Researcher: The target is a HicB-like antitoxin domain-containing protein from Chlamydomonas: MKVSFVGVHFVFGPEWNEIWVPDVGGACVMASSIDEAMADITSQLEACLEDYTDTGRDIPPASDEAKAMVKAADMLKDFQVEMPGAYPQPTAQHVVVVTCELMDGRDSANVPSSYVPSGPDKGKHQPIYAK

The starting design is an 84-residue minibinder: MREVIRFLLEFQLDSDYPEDFVDRVEDMVVEVVSSGKSPDEAIEKAIERFEEIAREYFDEGRARRLAKRMKSALKHIVFIALFA

Predicted complex (target, then binder):
């Protein structure tokens, strides 16, 4: 199954590119070039969506370009507040489209929200992760 | 800077992971960043140690998927921790 999200490309410096997909938690990468960042965010988005399934969360709806830009800007502001001096002001901010493929297991696991594999109690038996 | 590492870990993990799992990963990243390794060496070590920790909390398949997702995240976290 193919899914697409709007990403926001920030340029913080000559070799400091980040792409954030604000709708999907953890879908954020840093790379020295935009080409590398686009490749990395595609793989990262796929992995993050797998984590949604692993944790029993529905795949989030994709924002349009305007909403994604606002979300990403708000997230950057929060980062700058929490980590003063860590992030310069970006010199550019662009929208991109990030498309990835969800695996067959994801399609097979598309069941009612009450059907969540008992992740932490499955075979690993680490009860400290029982929710 | 421990507080920066914690903030970025929680952002990148983006779900209700066990608090002691997150504590152990935070401690590991602090140790690796403070070890005097080069940035590339620190990133490689953090990725390795993350998967080891994750295998203590999750089954093999889930731990491997989480470690795959966190490779880029750990690169990002170590970079910011060393230069922030």
């Amino acid at each position: 199954m193919k899914v697409s999200f709007v990403g926001v490309h920030f340029v913080f410096g000559p070799e400091w590119n980040e792409i954030w997909v604000p709708d999907v938690g953890g879908a954020c990468v840093m790379a020295s070039s935009i080409d590398e960042a686009m490749a990395d965010i595609t793989s990262q988005l796929e992995a993050c969506l797998e984590d949604y399934t692993d944790t029993g969360r529905d795949i989030p709806p994709a924002s349009d370009e305007a909403k994604a830009m606002v979300k990403a800007a708000d997230m950057l502001k929060d980062f700058q507040v929490e980590m003063p001096g860590a992030y310069p002001q970006p010199t550019a901010q662009h929208v991109v489209v990030v498309t990835c493929e969800l695996m067959d297991g994801r399609d097979s696991a598309n069941v009612p929200s009450s059907y969540v594999p008992s992740g932490p109690d499955k075979g690993k038996h680490q009860p400290i992760y029982a929710k | 800077m421990r507080e920066v590492i914690r903030f970025l870990l929680e952002f990148q993990l983006d779900s209700d992971y066990p608090e002691d799992f997150v504590d152990r990963v935070e401690d590991m990243v602090v140790e690796v960043v403070s070890s005097g390794k080069s940035p590339d060496e620190a990133i490689e070590k953090a990725i390795e140690r993350f998967e080891e920790i994750a295998r203590e909390y999750f089954d093999e398949g889930r731990a491997r998927r989480l470690a795959k997702r966190m490779k880029s995240a750990l690169k990002h976290i170590v970079f910011i921790a060393l230069f922030a």

Where do they meet?

Modeller: The binder's first helix lies against target Met75, Phe79 and Met83. Its fourth runs from an acidic helix bearing target Asp51 and Asp54 to strands carrying Trp16 and Met30. All structures and outcomes here are computed predictions, with no experimental test behind them.

Researcher: What does the mutation Asp20→Ser do? This aspartate, in the binder's second helix, has no lasting contact with the target.

Modeller: Predicted affinity is essentially unchanged. The binder settles differently, but serine finds no partner either. We keep the starting design.

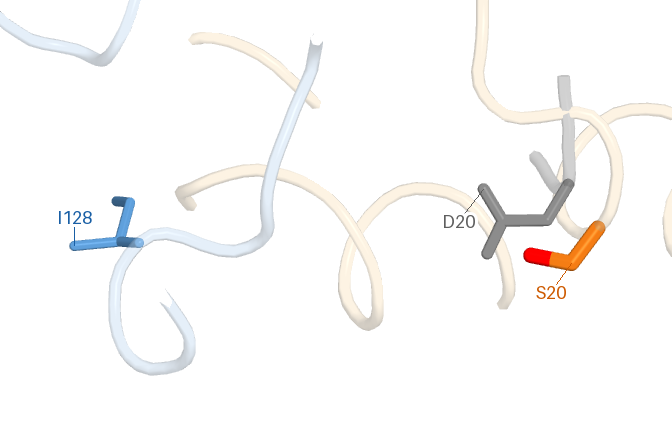
Asp20→Ser near target Ile128, with the old side chain gray, the new one orange and target residues blue. These views use one predicted model apiece and draw its polar contacts as dashes; only those that persist from model to model count as bonds in the text.

Researcher: And Pro18→Ile? This loop proline only grazes target Ile128 and Tyr129.

Modeller: The calculation strongly disfavors it and gives no reliable binding arrangement. Such faint contacts don't explain that; proline's ring may hold the loop in a shape the interface needs.

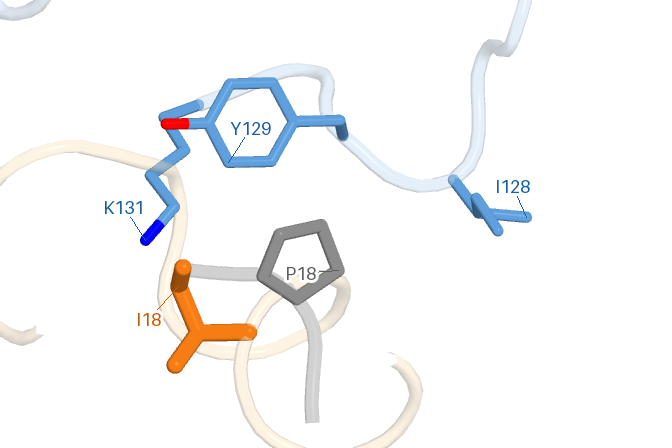
Pro18→Ile, overlaid on the earlier design's pose, with target Ile128, Tyr129 and Lys131.

Researcher: What about Leu66→Met, in the fourth helix, where leucine brushes target Asp51?

Modeller: The calculation has no real preference. The binder moves and methionine makes no persistent contact, so that light touch probably matters little. Leucine stays.

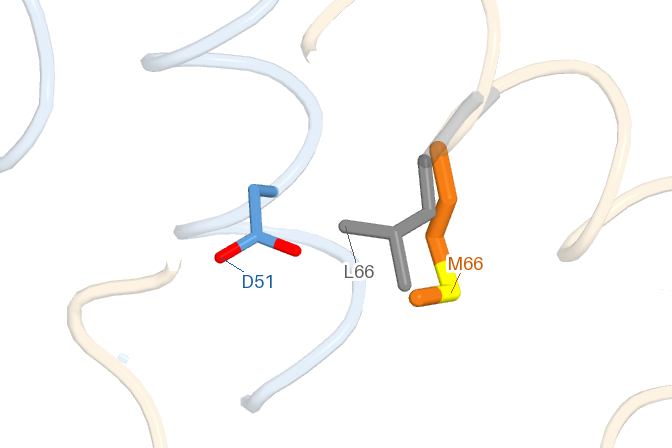
Leu66→Met beside target Asp51.

Researcher: Further along that helix, Lys75 lies against target Met30 and forms a salt bridge with Glu36. How does Lys75→Trp fare?

Modeller: It is predicted to destabilize the complex. The binder repositions, and tryptophan holds no stable contact. Lysine likely fits because its slender chain can cover methionine while its charged tip reaches glutamate; a bulky neutral ring cannot do both.

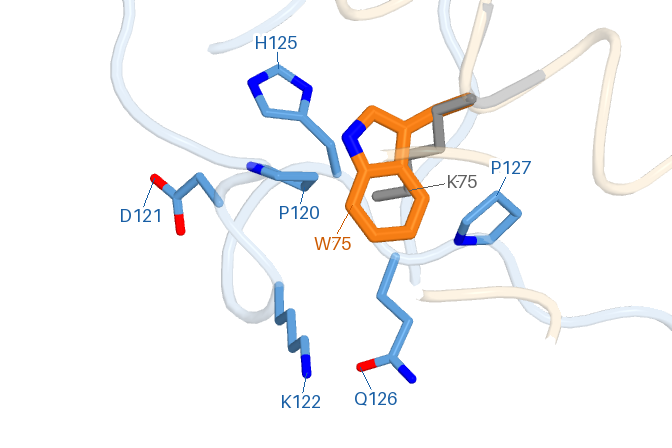
Lys75→Trp, with the old binder overlaid on the new pose, near target Pro120, His125 and Pro127.

Researcher: Back at the binder's unpartnered Asp20, what does Asp20→Glu do?

Modeller: It makes no appreciable predicted difference. Glutamate also stays clear of the target, and together with serine it suggests a tolerant position. Aspartate remains.

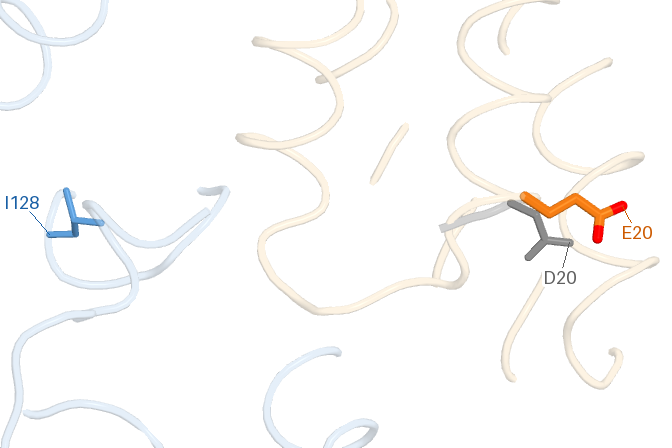
Asp20→Glu near target Ile128.

Researcher: Arg62, in the fourth helix, rests against target Asp54. What happens with Arg62→Ser?

Modeller: Predicted affinity stays about level. Serine loses that contact, the binder shifts, binder Asp14 loses its bonds to target Arg57, and binder Tyr17 its hydrogen bond to Asp51. The contacts don't explain why this costs so little. The starting design remains the best design so far.

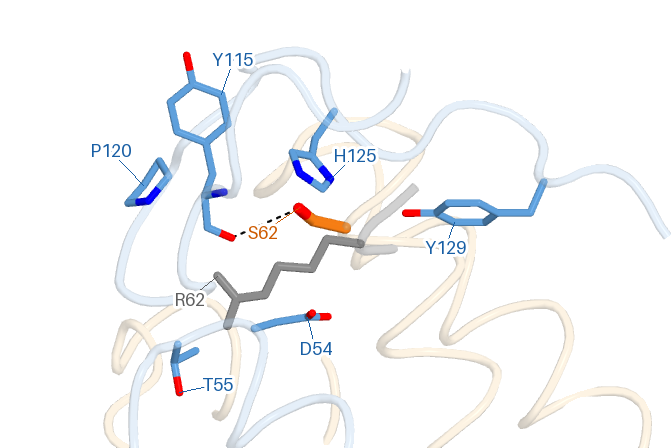
Arg62→Ser with target residues including Asp54, Thr55 and Tyr129.

Researcher: Next is Asp16→Tyr, in the loop after the first helix. The aspartate just skims target Tyr129 and Lys131.

Modeller: This is favored by the calculation and becomes the best design so far. The binder reseats with tyrosine against target Thr55 and Arg57, while binder Asp14 gives up its contact with Gly25 and its backbone hydrogen bond to Arg57. The broad ring probably covers threonine and arginine's flat side more usefully than a small acid could.

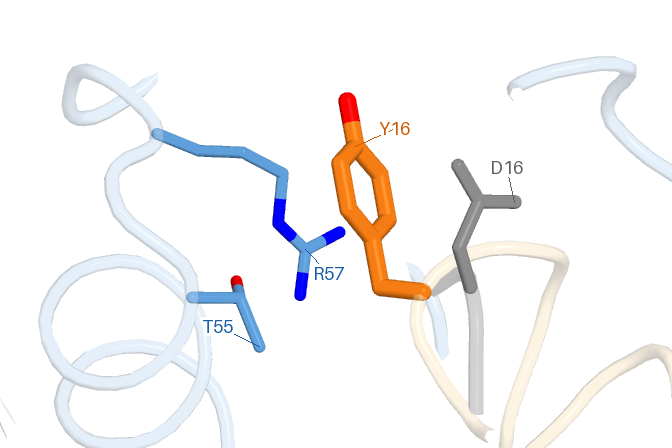
Asp16→Tyr, with the old binder overlaid on the new pose, beside target Thr55 and Arg57.

Researcher: With Tyr16 in place, what about Arg65→Lys? This fourth-helix arginine forms a salt bridge with target Asp54.

Modeller: Predicted affinity is lower, so arginine stays. Lysine pairs with both Glu50 and Asp54 of the target, but the binder moves and its Tyr16 leaves Arg57. That loss may outweigh the added charge pairing.

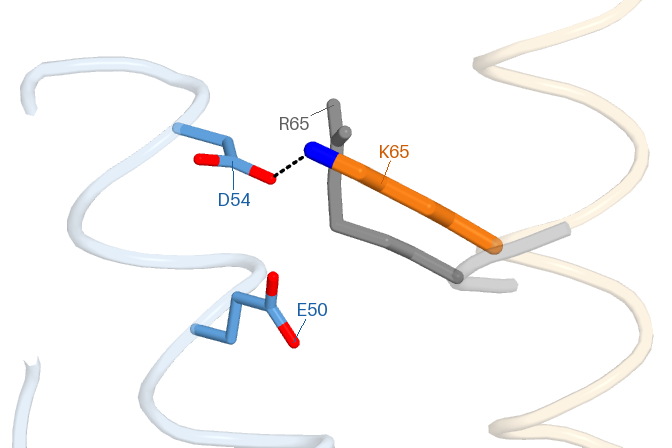
Arg65→Lys with target Glu50 and Asp54.

Researcher: And Glu10→Asp, at a first-helix position that doesn't engage the target?

Modeller: The prediction hardly moves. The shorter acid makes no regular contact either, and we keep glutamate.

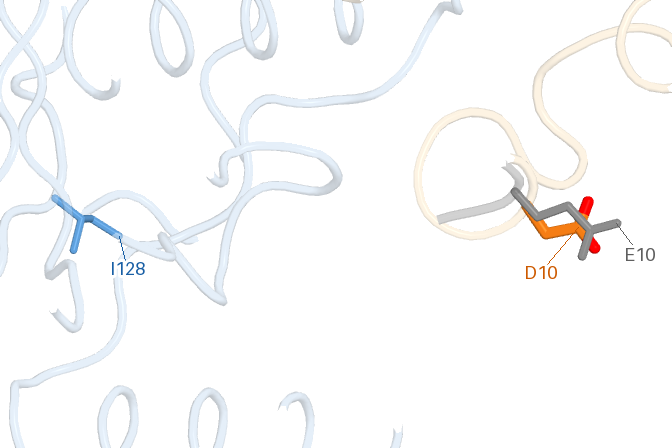
Glu10→Asp near target Ile128.

Researcher: Asp59, in the loop before the fourth helix, also lacks a target partner. What does Asp59→Thr do?

Modeller: It is neutral in the calculation and isn't carried forward. Threonine merely brushes target Val116, probably too lightly to matter.

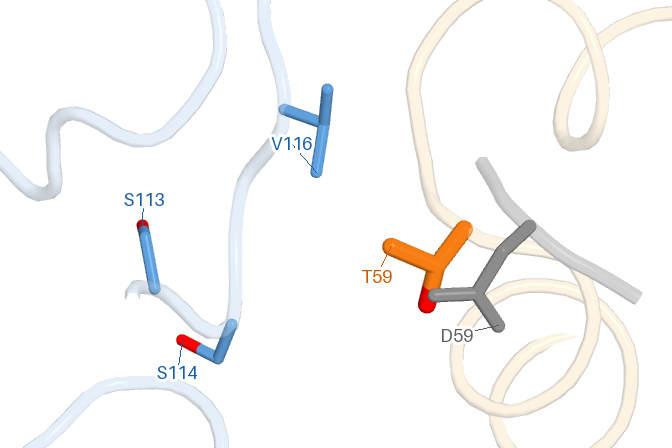
Asp59→Thr near target Ser113, Ser114 and Val116.

Researcher: Returning to binder Arg62, which rests against target Asp54, how about Arg62→Glu?

Modeller: That is disfavored relative to the best design so far. Glutamate makes no lasting contact, and binder Arg69 loses its salt bridge with target Asp51. Serine was tolerated, albeit before Tyr16 arrived, so the likely problem is adding negative charge beside an acidic surface.

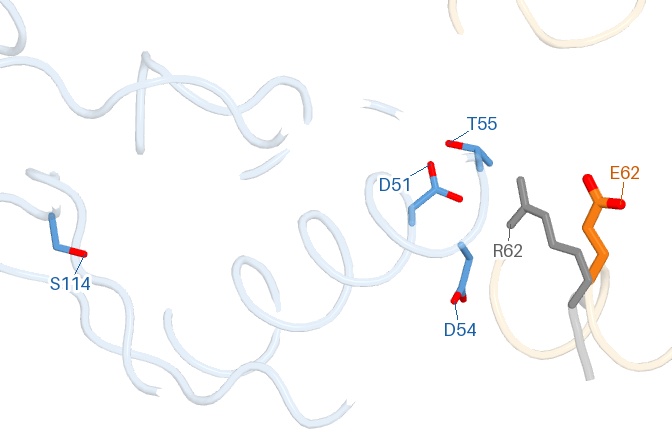
Arg62→Glu with target Asp51, Asp54, Thr55 and Ser114.

Researcher: Arg69, midway along the fourth helix, contacts target Ala47, Cys48 and Asp51, forms a salt bridge with Asp51, and hydrogen-bonds to Gln44 through its backbone. What about Arg69→Leu?

Modeller: Predicted affinity is much higher, making this the best design so far. Leucine keeps everything except the salt bridge, and binder Phe11 now reaches target Gly26. Alanine and cysteine offer a largely nonpolar patch, which probably suits a compact hydrocarbon better than a charged group that is costly to pull out of water.

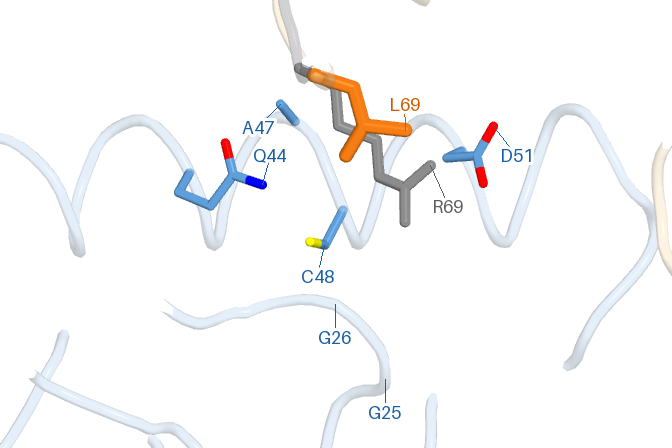
Arg69→Leu with target Gly26, Gln44, Ala47, Cys48 and Asp51.

Researcher: Near that helix's end, Ile80 sits against target Trp16 and Tyr87. What does Ile80→Glu do?

Modeller: It is predicted to destabilize the complex severely, leaving no dependable bound structure. Those aromatic rings presumably need a nonpolar partner and offer little to offset burying a charge.

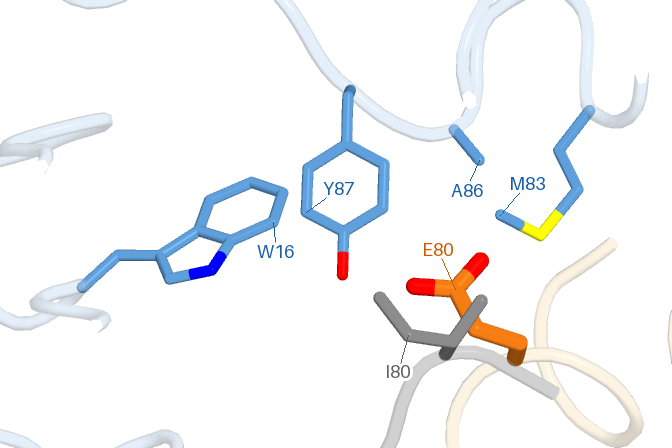
Ile80→Glu with target Trp16, Met83, Ala86 and Tyr87.

Researcher: And Tyr17→Asn? This loop tyrosine hydrogen-bonds to target Asp51 and lies against it and Thr55.

Modeller: The calculation disfavors it. Asparagine loses those contacts, probably because it is too short. Binder Asp14 and Arg62 gain salt bridges to target Arg57 and Asp51 respectively, but binder Arg62 leaves Asp54, Lys68 leaves Glu50, and Leu69 leaves Asp51. The ring may help organize this whole region.

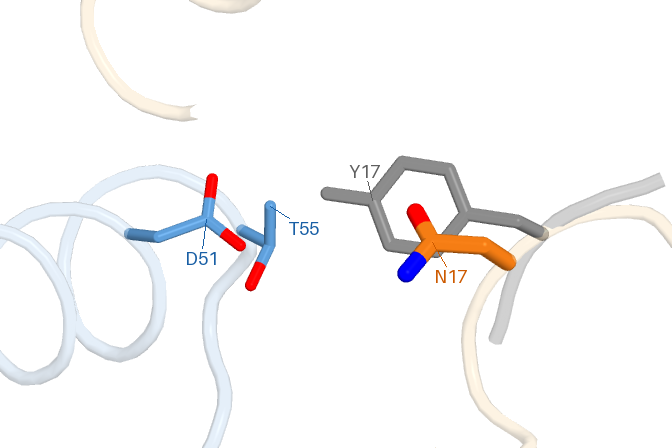
Tyr17→Asn with target Asp51 and Thr55.

Researcher: In the first helix, Phe11 touches target Gly26, Met75 and Phe79. How does Phe11→Met compare?

Modeller: Predicted affinity is far lower. Of those partners, methionine retains only Phe79. Being hydrophobic seems insufficient here; the wide, rigid ring probably spans a space that a thin chain cannot fill.

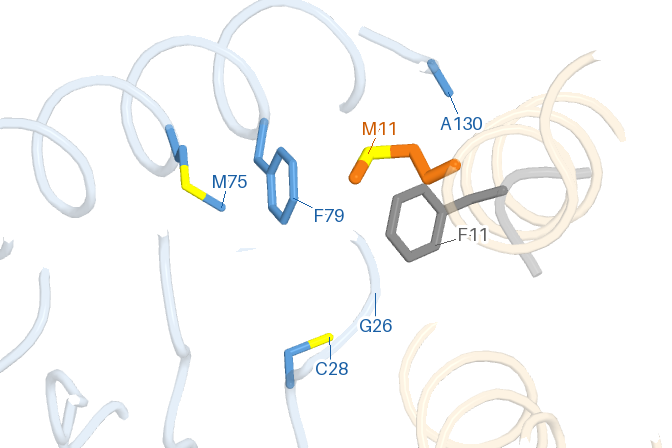
Phe11→Met with target Gly26, Cys28, Met75 and Phe79.

Researcher: What about Ser72→Leu? This fourth-helix serine makes only glancing contact with target Val29 and Gln44.

Modeller: It is predicted to stabilize the complex and is kept. Leucine nestles against target Val29, Asp40 and Gln44, likely filling room that serine left open, a helical turn from binder Leu69.

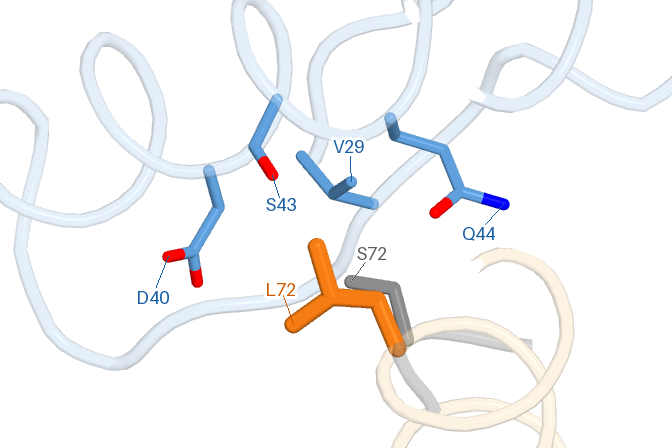
Ser72→Leu with target Val29, Asp40, Ser43 and Gln44.

Researcher: Which design is best overall?

Modeller: The one carrying Asp16→Tyr, Arg69→Leu and Ser72→Leu. Its predicted affinity is much higher than the starting design's, and its interface is modelled with confidence.

Its sequence is: MREVIRFLLEFQLDSYYPEDFVDRVEDMVVEVVSSGKSPDEAIEKAIERFEEIAREYFDEGRARRLAKLMKLALKHIVFIALFA

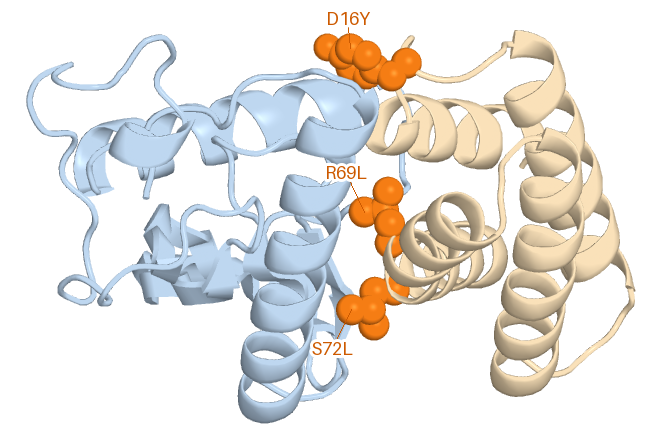
The final complex, with the target pale blue, the binder pale orange and the side chains that differ from the start as orange spheres.

Researcher: So what does this target want from a binder?

Modeller: The predictions favor well-fitted nonpolar side chains at the center of the interface: leucines at binder positions 69 and 72 against the target's Ala47, Cys48 and Val29, an aromatic ring at 11 reaching Met75 and Phe79, and isoleucine at 80 beside Trp16 and Tyr87. Binder Phe7, Leu8, His76 and Phe79 also contribute contacts, though no mutation probes them.

Around that center, they favor tyrosines at binder positions 16 and 17, facing target Thr55, Arg57 and Asp51, with proline at 18. Binder Arg65 and Lys75 suit target Asp54 and Glu36. Binder positions 10, 20, 59 and 66 tolerate the substitutions tried, without gain.

The predictions argue against acids at binder positions 62 and 80, a bulky ring at 75, and smaller replacements for the rings at 11 and 17. They also caution against choosing by salt bridges alone: the Lys65 design adds one and is disfavored, while the Leu69 design gives one up and is strongly favored.